# Mutations in an antibody Fv designed against FbpA

The target is the Fur-regulated basic protein FbpA from Geobacillus. Its site combines helical surfaces rich in charged side chains with loops that carry both polar and aromatic residues.

Target sequence: MMEGTKMGSLYRYFQKSEVEREMKRHNAIQQLRQMGINEFKGQRIDEFDYEELKWILAVERAKRDE

Starting Fv: VH: QVQLVQSGAEVKKPGASVKVSCKASGYTFFIYYIHWVRQAPGQGLEWMGYISGFSGETNYHQNFKDRVTMTRDTSISTAYMELSRLRSDDTAVYYCARPIERYRPPGGFDPWGQGTTVTVSS VL: DIVMSQSPSSLSASVGDRVTITCKSSQSLYDIFYQKDALAWYQQKPGKSPKLLIYWASTLQSGVPDRFSGSGSGTDFTLTISSLQPEDFATYYCQQYLFGRTFGQGTKLEIK

A model of the two together, with the target as the first chain:
């Protein structure tokens, strides 16, 4: 019971962090769409993971700051 | 055990619609895409589109864009594919499949559902 | 759509044989972020759903015997079965997932 309860809590923690990563990815997708960007190098922006989208956002924001 | 279980076989008339369900278990439905692939008798595999488990956003192959609707219900970990204005050449086994990777829709599908046979005949 | 062409369309082989199946794409499948080719191989037996063998061109899926291997890059890809077993008689499909998703037409592997 004690070990199972600990594993259950740890399992919910890991699931929560996975959901939070997907929320961040979705937010990055929405930010790009608000900038009018729906594709990057021929691929739809929903084809990229969060780390790739962060890089794409940085690139596109830098273009606009110039 | 990660698995996808589909609804049972359907027999339809031309002009009707069919809605196939795909219930997921053994993983976090919310962070994976679900793809739909069909296979006509004696033929190869044809990709139809995907839906995000997270947002419900879809991407349809242009051959199906006017006739397919993909939805999902996160509360029961279930994806749906509805194909309308059925024709005899829509007779096929319809599969749902999950990408191996989380978060994004690419390929390498594992697992696949067991398939749903849809027969369209006059 | 990226066209995927498999060769041969069918072949007969004996248990113990080394078998190769090729797949050619109409354009490069190289994914610049992953630095890998976006190509998968599947096995399908009659009446069953496809089974993933290989993804990212050469990564063997968990639970797949190591007699299966994938090689190639860019537009030219090969699935190899090093020593054919009775359970390997099936249809094999390649699939690209860089721009949309496209399957090859399949290669039917039959017992000689």
């Amino acid at each position: 019971m004690m070990e199972g309860t600990k594993m259950g809590s740890l399992y919910r923690y890991f699931q929560k962090s996975e959901v939070e990563r997907e929320m961040k990815r979705h937010n990055a997708i929405q930010q790009l769409r608000q900038m009018g960007i729906n594709e990057f190098k021929g691929q739809r922006i929903d084809e990229f993971d969060y780390e790739e989208l962060k890089w794409i956002l940085a690139v596109e924001r830098a273009k606009r700051d110039e | 055990q990660v698995q996808l279980v589909q609804s049972g076989a359907e027999v339809k008339k031309p002009g009707a619609s069919v809605k196939v369900s795909c219930k997921a278990s053994g993983y976090t439905f919310f962070i994976y895409y679900i793809h739909w692939v069909r296979q006509a008798p004696g033929q190869g595999l044809e990709w139809m589109g995907y839906i995000s488990g997270f947002s419900g956003e879809t991407n349809y192959h242009q051959n199906f864009k006017d006739r397919v609707t993909m939805t999902r219900d996160t509360s029961i970990s279930t994806a749906y594919m509805e194909l309308s204005r059925l024709r005899s050449d829509d007779t096929a086994v319809y599969y749902c499949a999950r990408p191996i990777e989380r978060y994004r829709p690419p390929g390498g599908f594992d697992p696949w559902g067991q398939g749903t046979t849809v027969t369209v005949s006059s | 759509d990226i066209v995927m062409s498999q060769s041969p369309s069918s072949l007969s082989a004996s248990v113990g044989d080394r078998v190769t199946i090729t797949c050619k794409s109409s354009q490069s499948l190289y994914d610049i972020f992953y630095q890998k080719d976006a190509l998968a191989w599947y096995q399908q037996k009659p009446g069953k759903s496809p089974k993933l063998l290989i993804y990212w061109a050469s990564t063997l899926q968990s639970g797949v015997p190591d007699r299966f291997s994938g090689s190639g890059s860019g537009t030219d890809f090969t699935l190899t079965i090093s020593s054919l077993q009775p359970e390997d008689f099936a249809t094999y499909y390649c699939q690209q997932y860089l721009f949309g998703r496209t399957f090859g037409q399949g290669t039917k592997l039959e017992i000689k």

HC and LC mark the antibody's heavy and light chains, and numbering runs sequentially along each chain. All structures and mutational effects described here are computed, not measured.

## Threonine in place of HC Arg104

In the starting design, HC Arg104 in CDR-H3 forms a salt bridge with target Glu52. With threonine in its place, predicted affinity decreases. The mutant has no reliable modelled pose, but a short, neutral side chain presumably leaves Glu52 without a charged partner in this version of the loop.

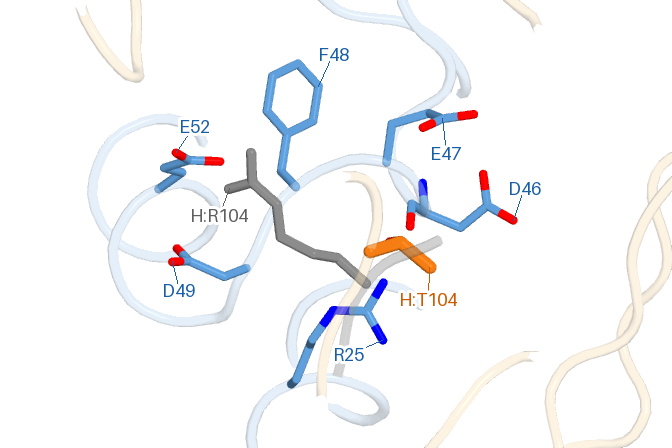
Threonine (orange) in place of HC Arg104 (gray), laid onto the earlier design's pose, with target residues including Glu47, Asp49 and Glu52 in blue. Throughout, dashed lines are the polar contacts of just the one model drawn; the discussion ignores those that don't recur across predictions.

## Histidine in place of LC Phe33

LC Phe33 in CDR-L1 rests against target Phe40, Phe48, Glu52, Trp55 and Ile56. Histidine here gives a poorer predicted binder. Its contacts are uncertain, though the starting design may depend on nonpolar packing that a smaller, more polar ring supplies less well.

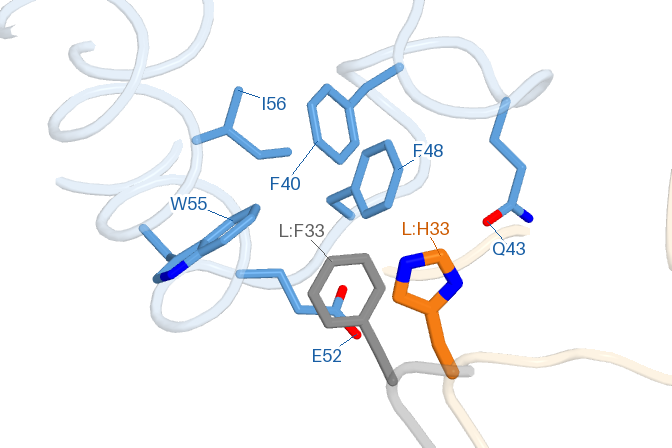
Histidine in place of LC Phe33, with target Phe40, Phe48, Trp55 and Ile56.

## Lysine in place of LC Arg101

Lysine replaces LC Arg101, the CDR-L3 residue that forms a salt bridge with target Glu47. The predicted effect is negative, and the complex cannot be modelled with confidence. Since both residues are positively charged, arginine's longer reach or its broad guanidinium group may matter here.

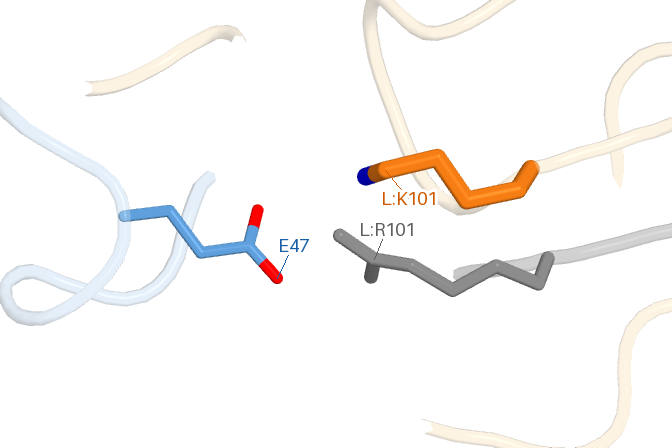
Lysine in place of LC Arg101, with target Glu47.

## Aspartate in place of HC Arg104

This mutation reverses the charge of HC Arg104, the partner of target Glu52, by substituting aspartate. Predicted affinity is lower. No dependable pose emerges, but a carboxylate would plausibly be repelled by target Glu47, Asp49 and Glu52.

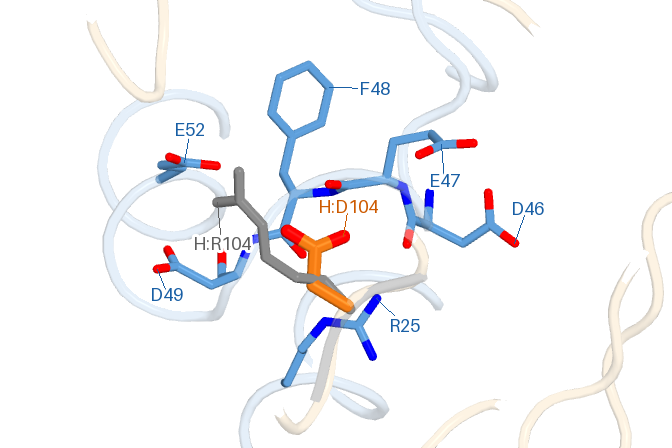
Aspartate in place of HC Arg104, overlaid on the earlier pose, with target Glu47, Asp49 and Glu52.

## Histidine in place of HC Arg104 and serine in place of LC Ile32

Histidine replaces HC Arg104, which pairs with target Glu52, while serine replaces LC Ile32, which lies against target Lys41. The double mutant is a poorer predicted binder, with unresolved contacts. Histidine is mostly uncharged at neutral pH and serine offers little packing surface, so either mutation could be responsible.

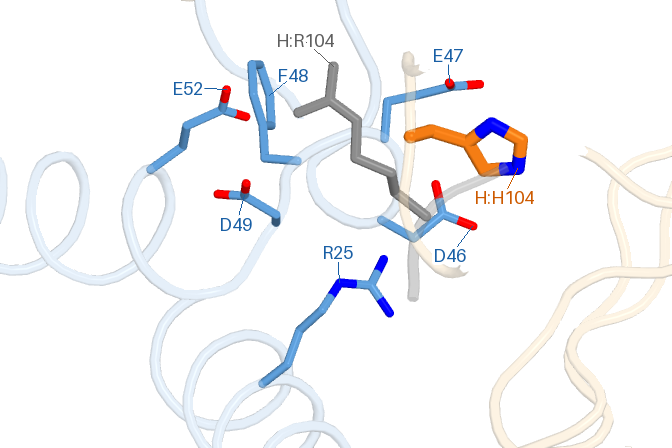
Histidine in place of HC Arg104, overlaid on the earlier pose, with target Glu47, Asp49 and Glu52.

## Histidine in place of HC Phe54

HC Phe54 in CDR-H2 lies along a target helix, touching Glu22, Met23 and His26. When it becomes histidine, predicted affinity decreases. The new ring cannot be placed reliably, but phenylalanine probably covers the nonpolar parts of these side chains better.

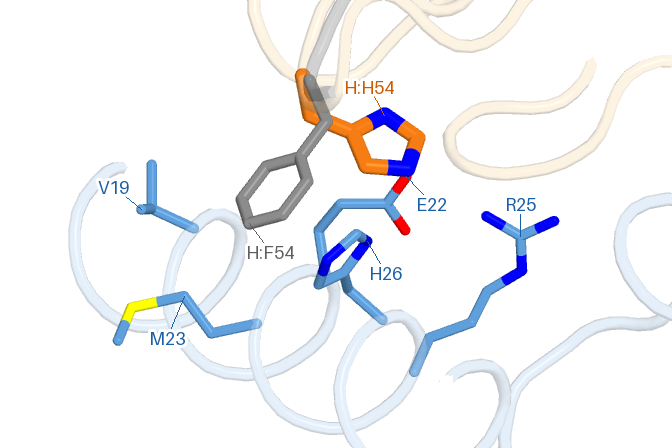
Histidine in place of HC Phe54, overlaid on the earlier pose, with target Glu22, Met23 and His26.

## Threonine in place of HC Arg104 and tyrosine in place of LC Leu98

Threonine again replaces the arginine facing target Glu52, now together with tyrosine in place of LC Leu98, whose backbone hydrogen-bonds to target Gln43. The predicted effect is negative, and the pose is uncertain. The threonine is unfavorable alone in this background, so little can be inferred about the tyrosine. The starting Fv remains the best design so far.

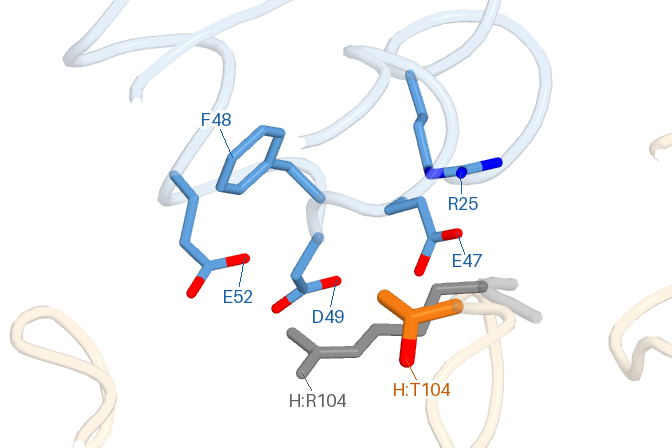
Threonine in place of HC Arg104, with target Glu47, Phe48, Asp49 and Glu52.

## Arginine in place of HC Pro106

HC Pro106 in CDR-H3 only grazes target Glu47. With arginine in its place, predicted affinity increases greatly, and the mutation is carried forward.

HC Arg106 hydrogen-bonds to target Gln43, and HC Tyr50 gains packing against target Glu47. Meanwhile, HC Pro105 loses its contact with target Asp46, and LC Leu98 its backbone hydrogen bond to target Gln43. This exchange hardly explains so large a gain. A long, positive side chain probably suits the acidic surroundings, and removing proline may also let the loop settle differently.

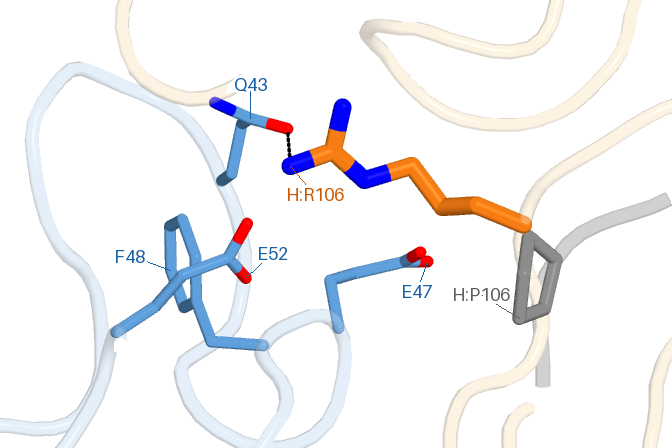
Arginine in place of HC Pro106, with target Gln43, Glu47, Phe48 and Glu52.

## Aspartates in place of HC Phe30 and HC Tyr33

Two CDR-H1 residues become aspartate: HC Phe30, which touches target Glu18 and Val19, and HC Tyr33, which hydrogen-bonds to target Arg25. Predicted affinity is far lower than for the best design so far, and no trustworthy pose is found. Losing two rings while adding negative charge near target Glu18 and Asp46 is a likely cause, although the two mutations cannot be separated.

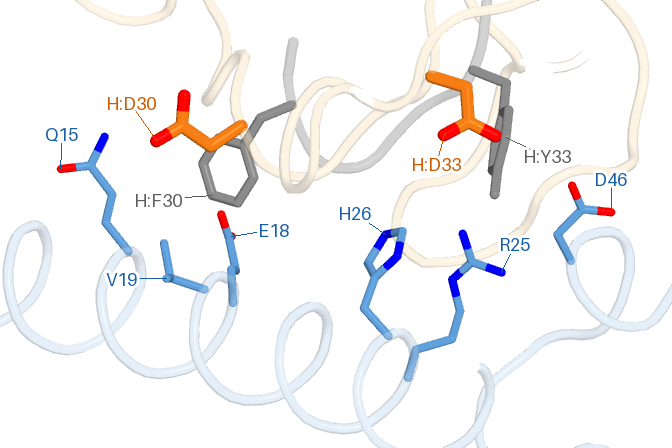
Aspartates in place of HC Phe30 and HC Tyr33, with target Glu18, Val19, Arg25 and Asp46.

## Lysine in place of HC Arg102

In the best design so far, HC Arg102 in CDR-H3 makes only marginal contact with target Glu18. Lysine leaves predicted affinity about the same and is not kept. It forms a salt bridge with Glu18, and HC Glu57 no longer sits close to the like charge of target Asp46. Both changes look favorable, so the contacts do not explain the lack of a gain.

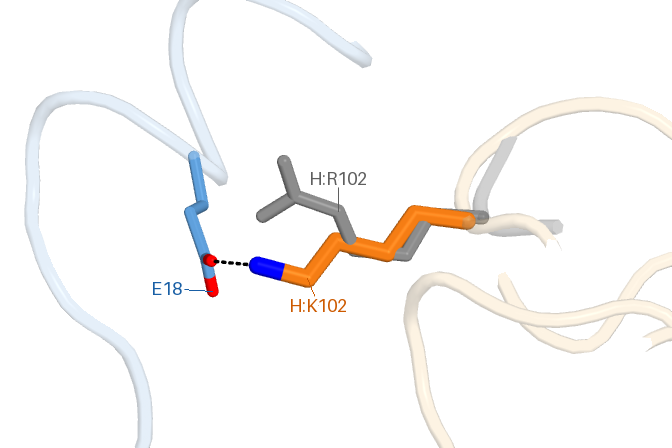
Lysine in place of HC Arg102, with target Glu18.

## Leucine in place of HC Phe30

Leucine replaces HC Phe30, whose ring meets target Glu18 and Val19. The predicted effect is positive, and this mutant, which retains HC Arg106, becomes the best design so far.

HC Leu30 keeps the contact with target Val19. HC Ile31 now also reaches that valine, and HC Tyr103 gains packing against target Glu18. A smaller hydrophobic side chain may let its neighbors fit more closely against the helix.

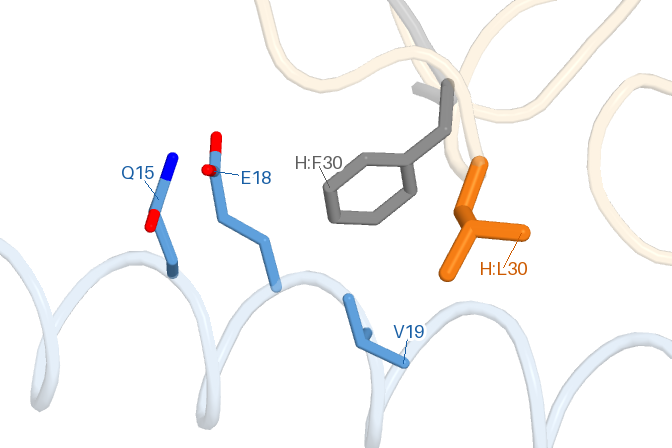
Leucine in place of HC Phe30, with target Gln15, Glu18 and Val19.

## Glutamine in place of LC Phe33

LC Phe33, now nestled against target Phe40, Phe48, Glu52 and Trp55, becomes glutamine. Predicted affinity is essentially unchanged, and phenylalanine stays. Glutamine only brushes these residues and target Lys41, so the ring appears dispensable here. The earlier loss with histidine may be specific to that residue, or may reflect a starting interface less able to spare the packing.

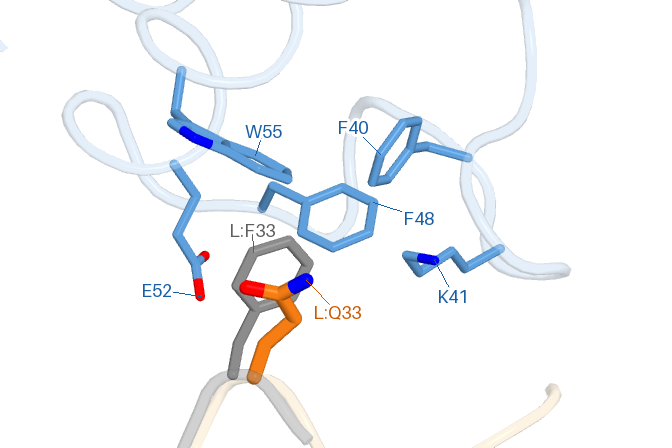
Glutamine in place of LC Phe33, with target Phe40, Lys41, Phe48, Glu52 and Trp55.

## Tyrosine in place of HC Asn59

HC Asn59 in CDR-H2 both packs against and hydrogen-bonds to target Arg44. The predicted effect of tyrosine is neutral, and asparagine is retained. The ring lies against Arg44, but the hydrogen bond disappears, as does one from the backbone of HC Thr58. The broader aromatic surface may offset those losses.

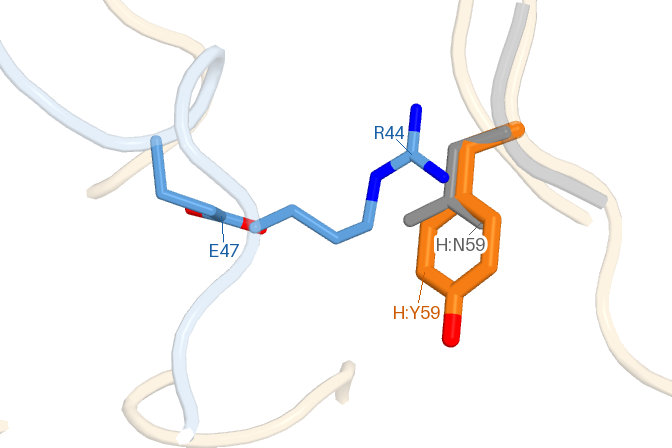
Tyrosine in place of HC Asn59, with target Arg44 and Glu47.

## Isoleucine in place of LC Phe99

LC Phe99 in CDR-L3 covers Gly42 and Gln43 in a target loop. Isoleucine gives a comparable predicted binder and is not carried forward. It scarcely reaches either residue, suggesting that this packing contributes little.

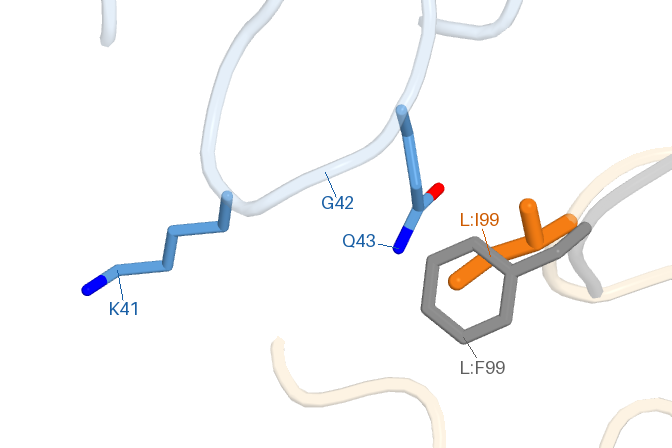
Isoleucine in place of LC Phe99, with target Lys41, Gly42 and Gln43.

## Threonine in place of HC Arg104 and lysine in place of LC Tyr34

Threonine replaces HC Arg104, which now touches target Asp49 as well as pairing with Glu52. Lysine replaces LC Tyr34, a CDR-L1 residue with no consistent target contact. Predicted affinity increases, and both mutations join the best design so far.

HC Thr104 hydrogen-bonds to the backbone of target Glu47, while LC Lys34 just reaches target Glu52. HC Arg106 gives up its hydrogen bond to target Gln43 and a salt bridge with target Glu47, and bonds to the Glu47 backbone instead. In CDR-H1, new hydrogen bonds link HC Thr28 to target Glu18 and HC Tyr33 to the backbone of target Asp46.

The same threonine is unfavorable in the starting design, so context matters. HC Arg106, which pairs with target Glu52 in this mutant, and LC Lys34 may supply the positive charge that HC Arg104 provided. Neither new mutation is tested alone in this background, so the gain belongs to the pair.

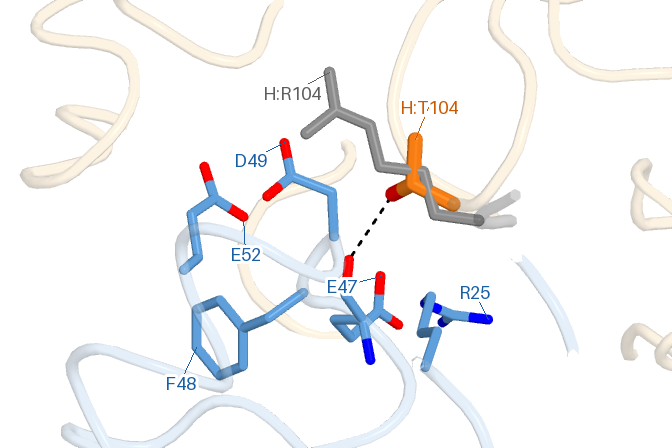
Threonine in place of HC Arg104, with target Arg25, Glu47, Asp49 and Glu52.

## Tyrosine in place of HC Arg106

HC Arg106 lies across target Glu47 and Phe48, bonds to the Glu47 backbone and forms a salt bridge with Glu52. Tyrosine in its place makes a far poorer predicted binder, so arginine stays.

The tyrosine hydrogen-bonds to target Gln43, and LC Lys34 pairs with target Glu52. However, HC Thr104 loses its bond to the target Glu47 backbone, LC Leu98 its bond to target Gln43, and HC Tyr50 its packing against target Asp46. Arginine seems to provide both charge and a shape that supports neighboring contacts, which the lysine's salt bridge does not make up for.

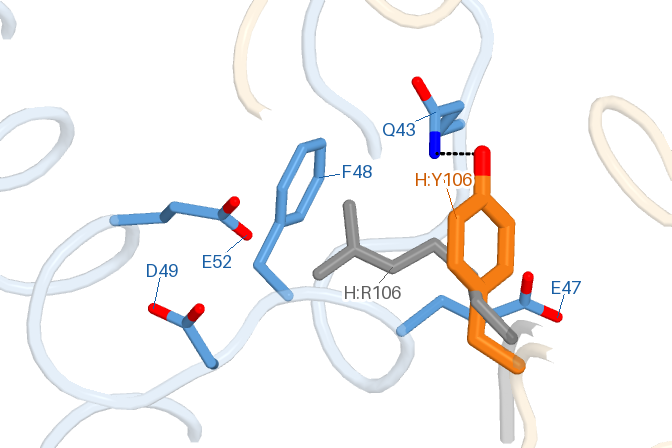
Tyrosine in place of HC Arg106, with target Gln43, Glu47, Phe48 and Glu52.

## Glutamine in place of LC Asp31

LC Asp31 in CDR-L1 sits near another negative charge, target Glu52. With glutamine here, predicted affinity is about the same, and the mutation is not kept.

Glutamine lightly touches target Gln43, Phe48 and Glu52. HC Thr104 trades its hydrogen bond for packing against target Glu47, Phe48 and Asp49, while HC Tyr33 loses its packing against target Arg25 and its bond to the target Asp46 backbone. These losses may cancel any relief from repulsion.

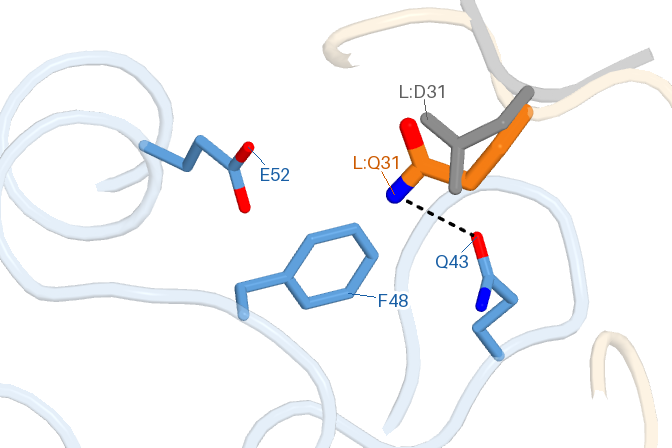
Glutamine in place of LC Asp31, with target Gln43, Phe48 and Glu52.

## The resulting Fv and what FbpA asks of a binder

The best design overall has leucine in place of HC Phe30, threonine in place of HC Arg104, arginine in place of HC Pro106 and lysine in place of LC Tyr34. Its modelled interface is confident, and its predicted affinity is far higher than that of the starting Fv.

Final Fv: VH: QVQLVQSGAEVKKPGASVKVSCKASGYTFLIYYIHWVRQAPGQGLEWMGYISGFSGETNYHQNFKDRVTMTRDTSISTAYMELSRLRSDDTAVYYCARPIERYTPRGGFDPWGQGTTVTVSS VL: DIVMSQSPSSLSASVGDRVTITCKSSQSLYDIFKQKDALAWYQQKPGKSPKLLIYWASTLQSGVPDRFSGSGSGTDFTLTISSLQPEDFATYYCQQYLFGRTFGQGTKLEIK

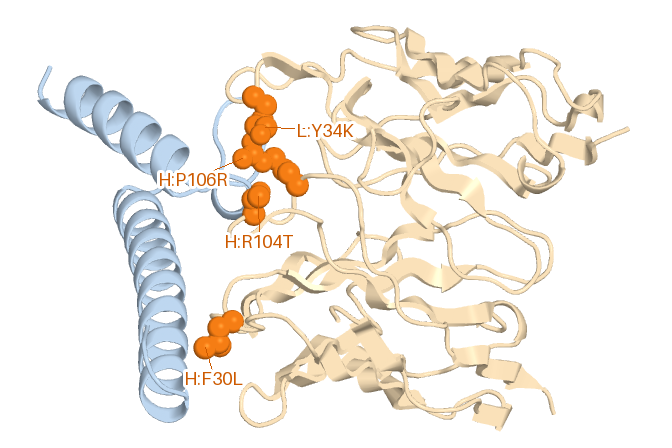
The whole final complex, with FbpA in pale blue, the Fv in pale orange and the side chains that differ from the start as orange spheres.

Above all, the predictions favor positive charge facing target Glu47 and Glu52, with arginine at HC 106 and LC 101. Threonine at HC 104 is favored in combination with HC Arg106 and LC Lys34. Along the target helix bearing Val19 and Met23, they favor hydrophobic side chains: leucine at HC 30 and phenylalanine at HC 54. HC Tyr33, Tyr50 and Tyr103 add packing and hydrogen bonds around target Arg25, Asp46 and Glu47, although none is mutated alone.

LC Phe33 covers the target's aromatic patch, yet glutamine is tolerated there in a design with HC Arg106 and Leu30. HC 59, HC 102 and LC 99 also accept the substitutions tried. The predictions argue against paired aspartates at HC 30 and 33, histidine at HC 54 or LC 33, lysine at LC 101, proline or tyrosine at HC 106, and removing HC Arg104 with no other positive residue near target Glu52.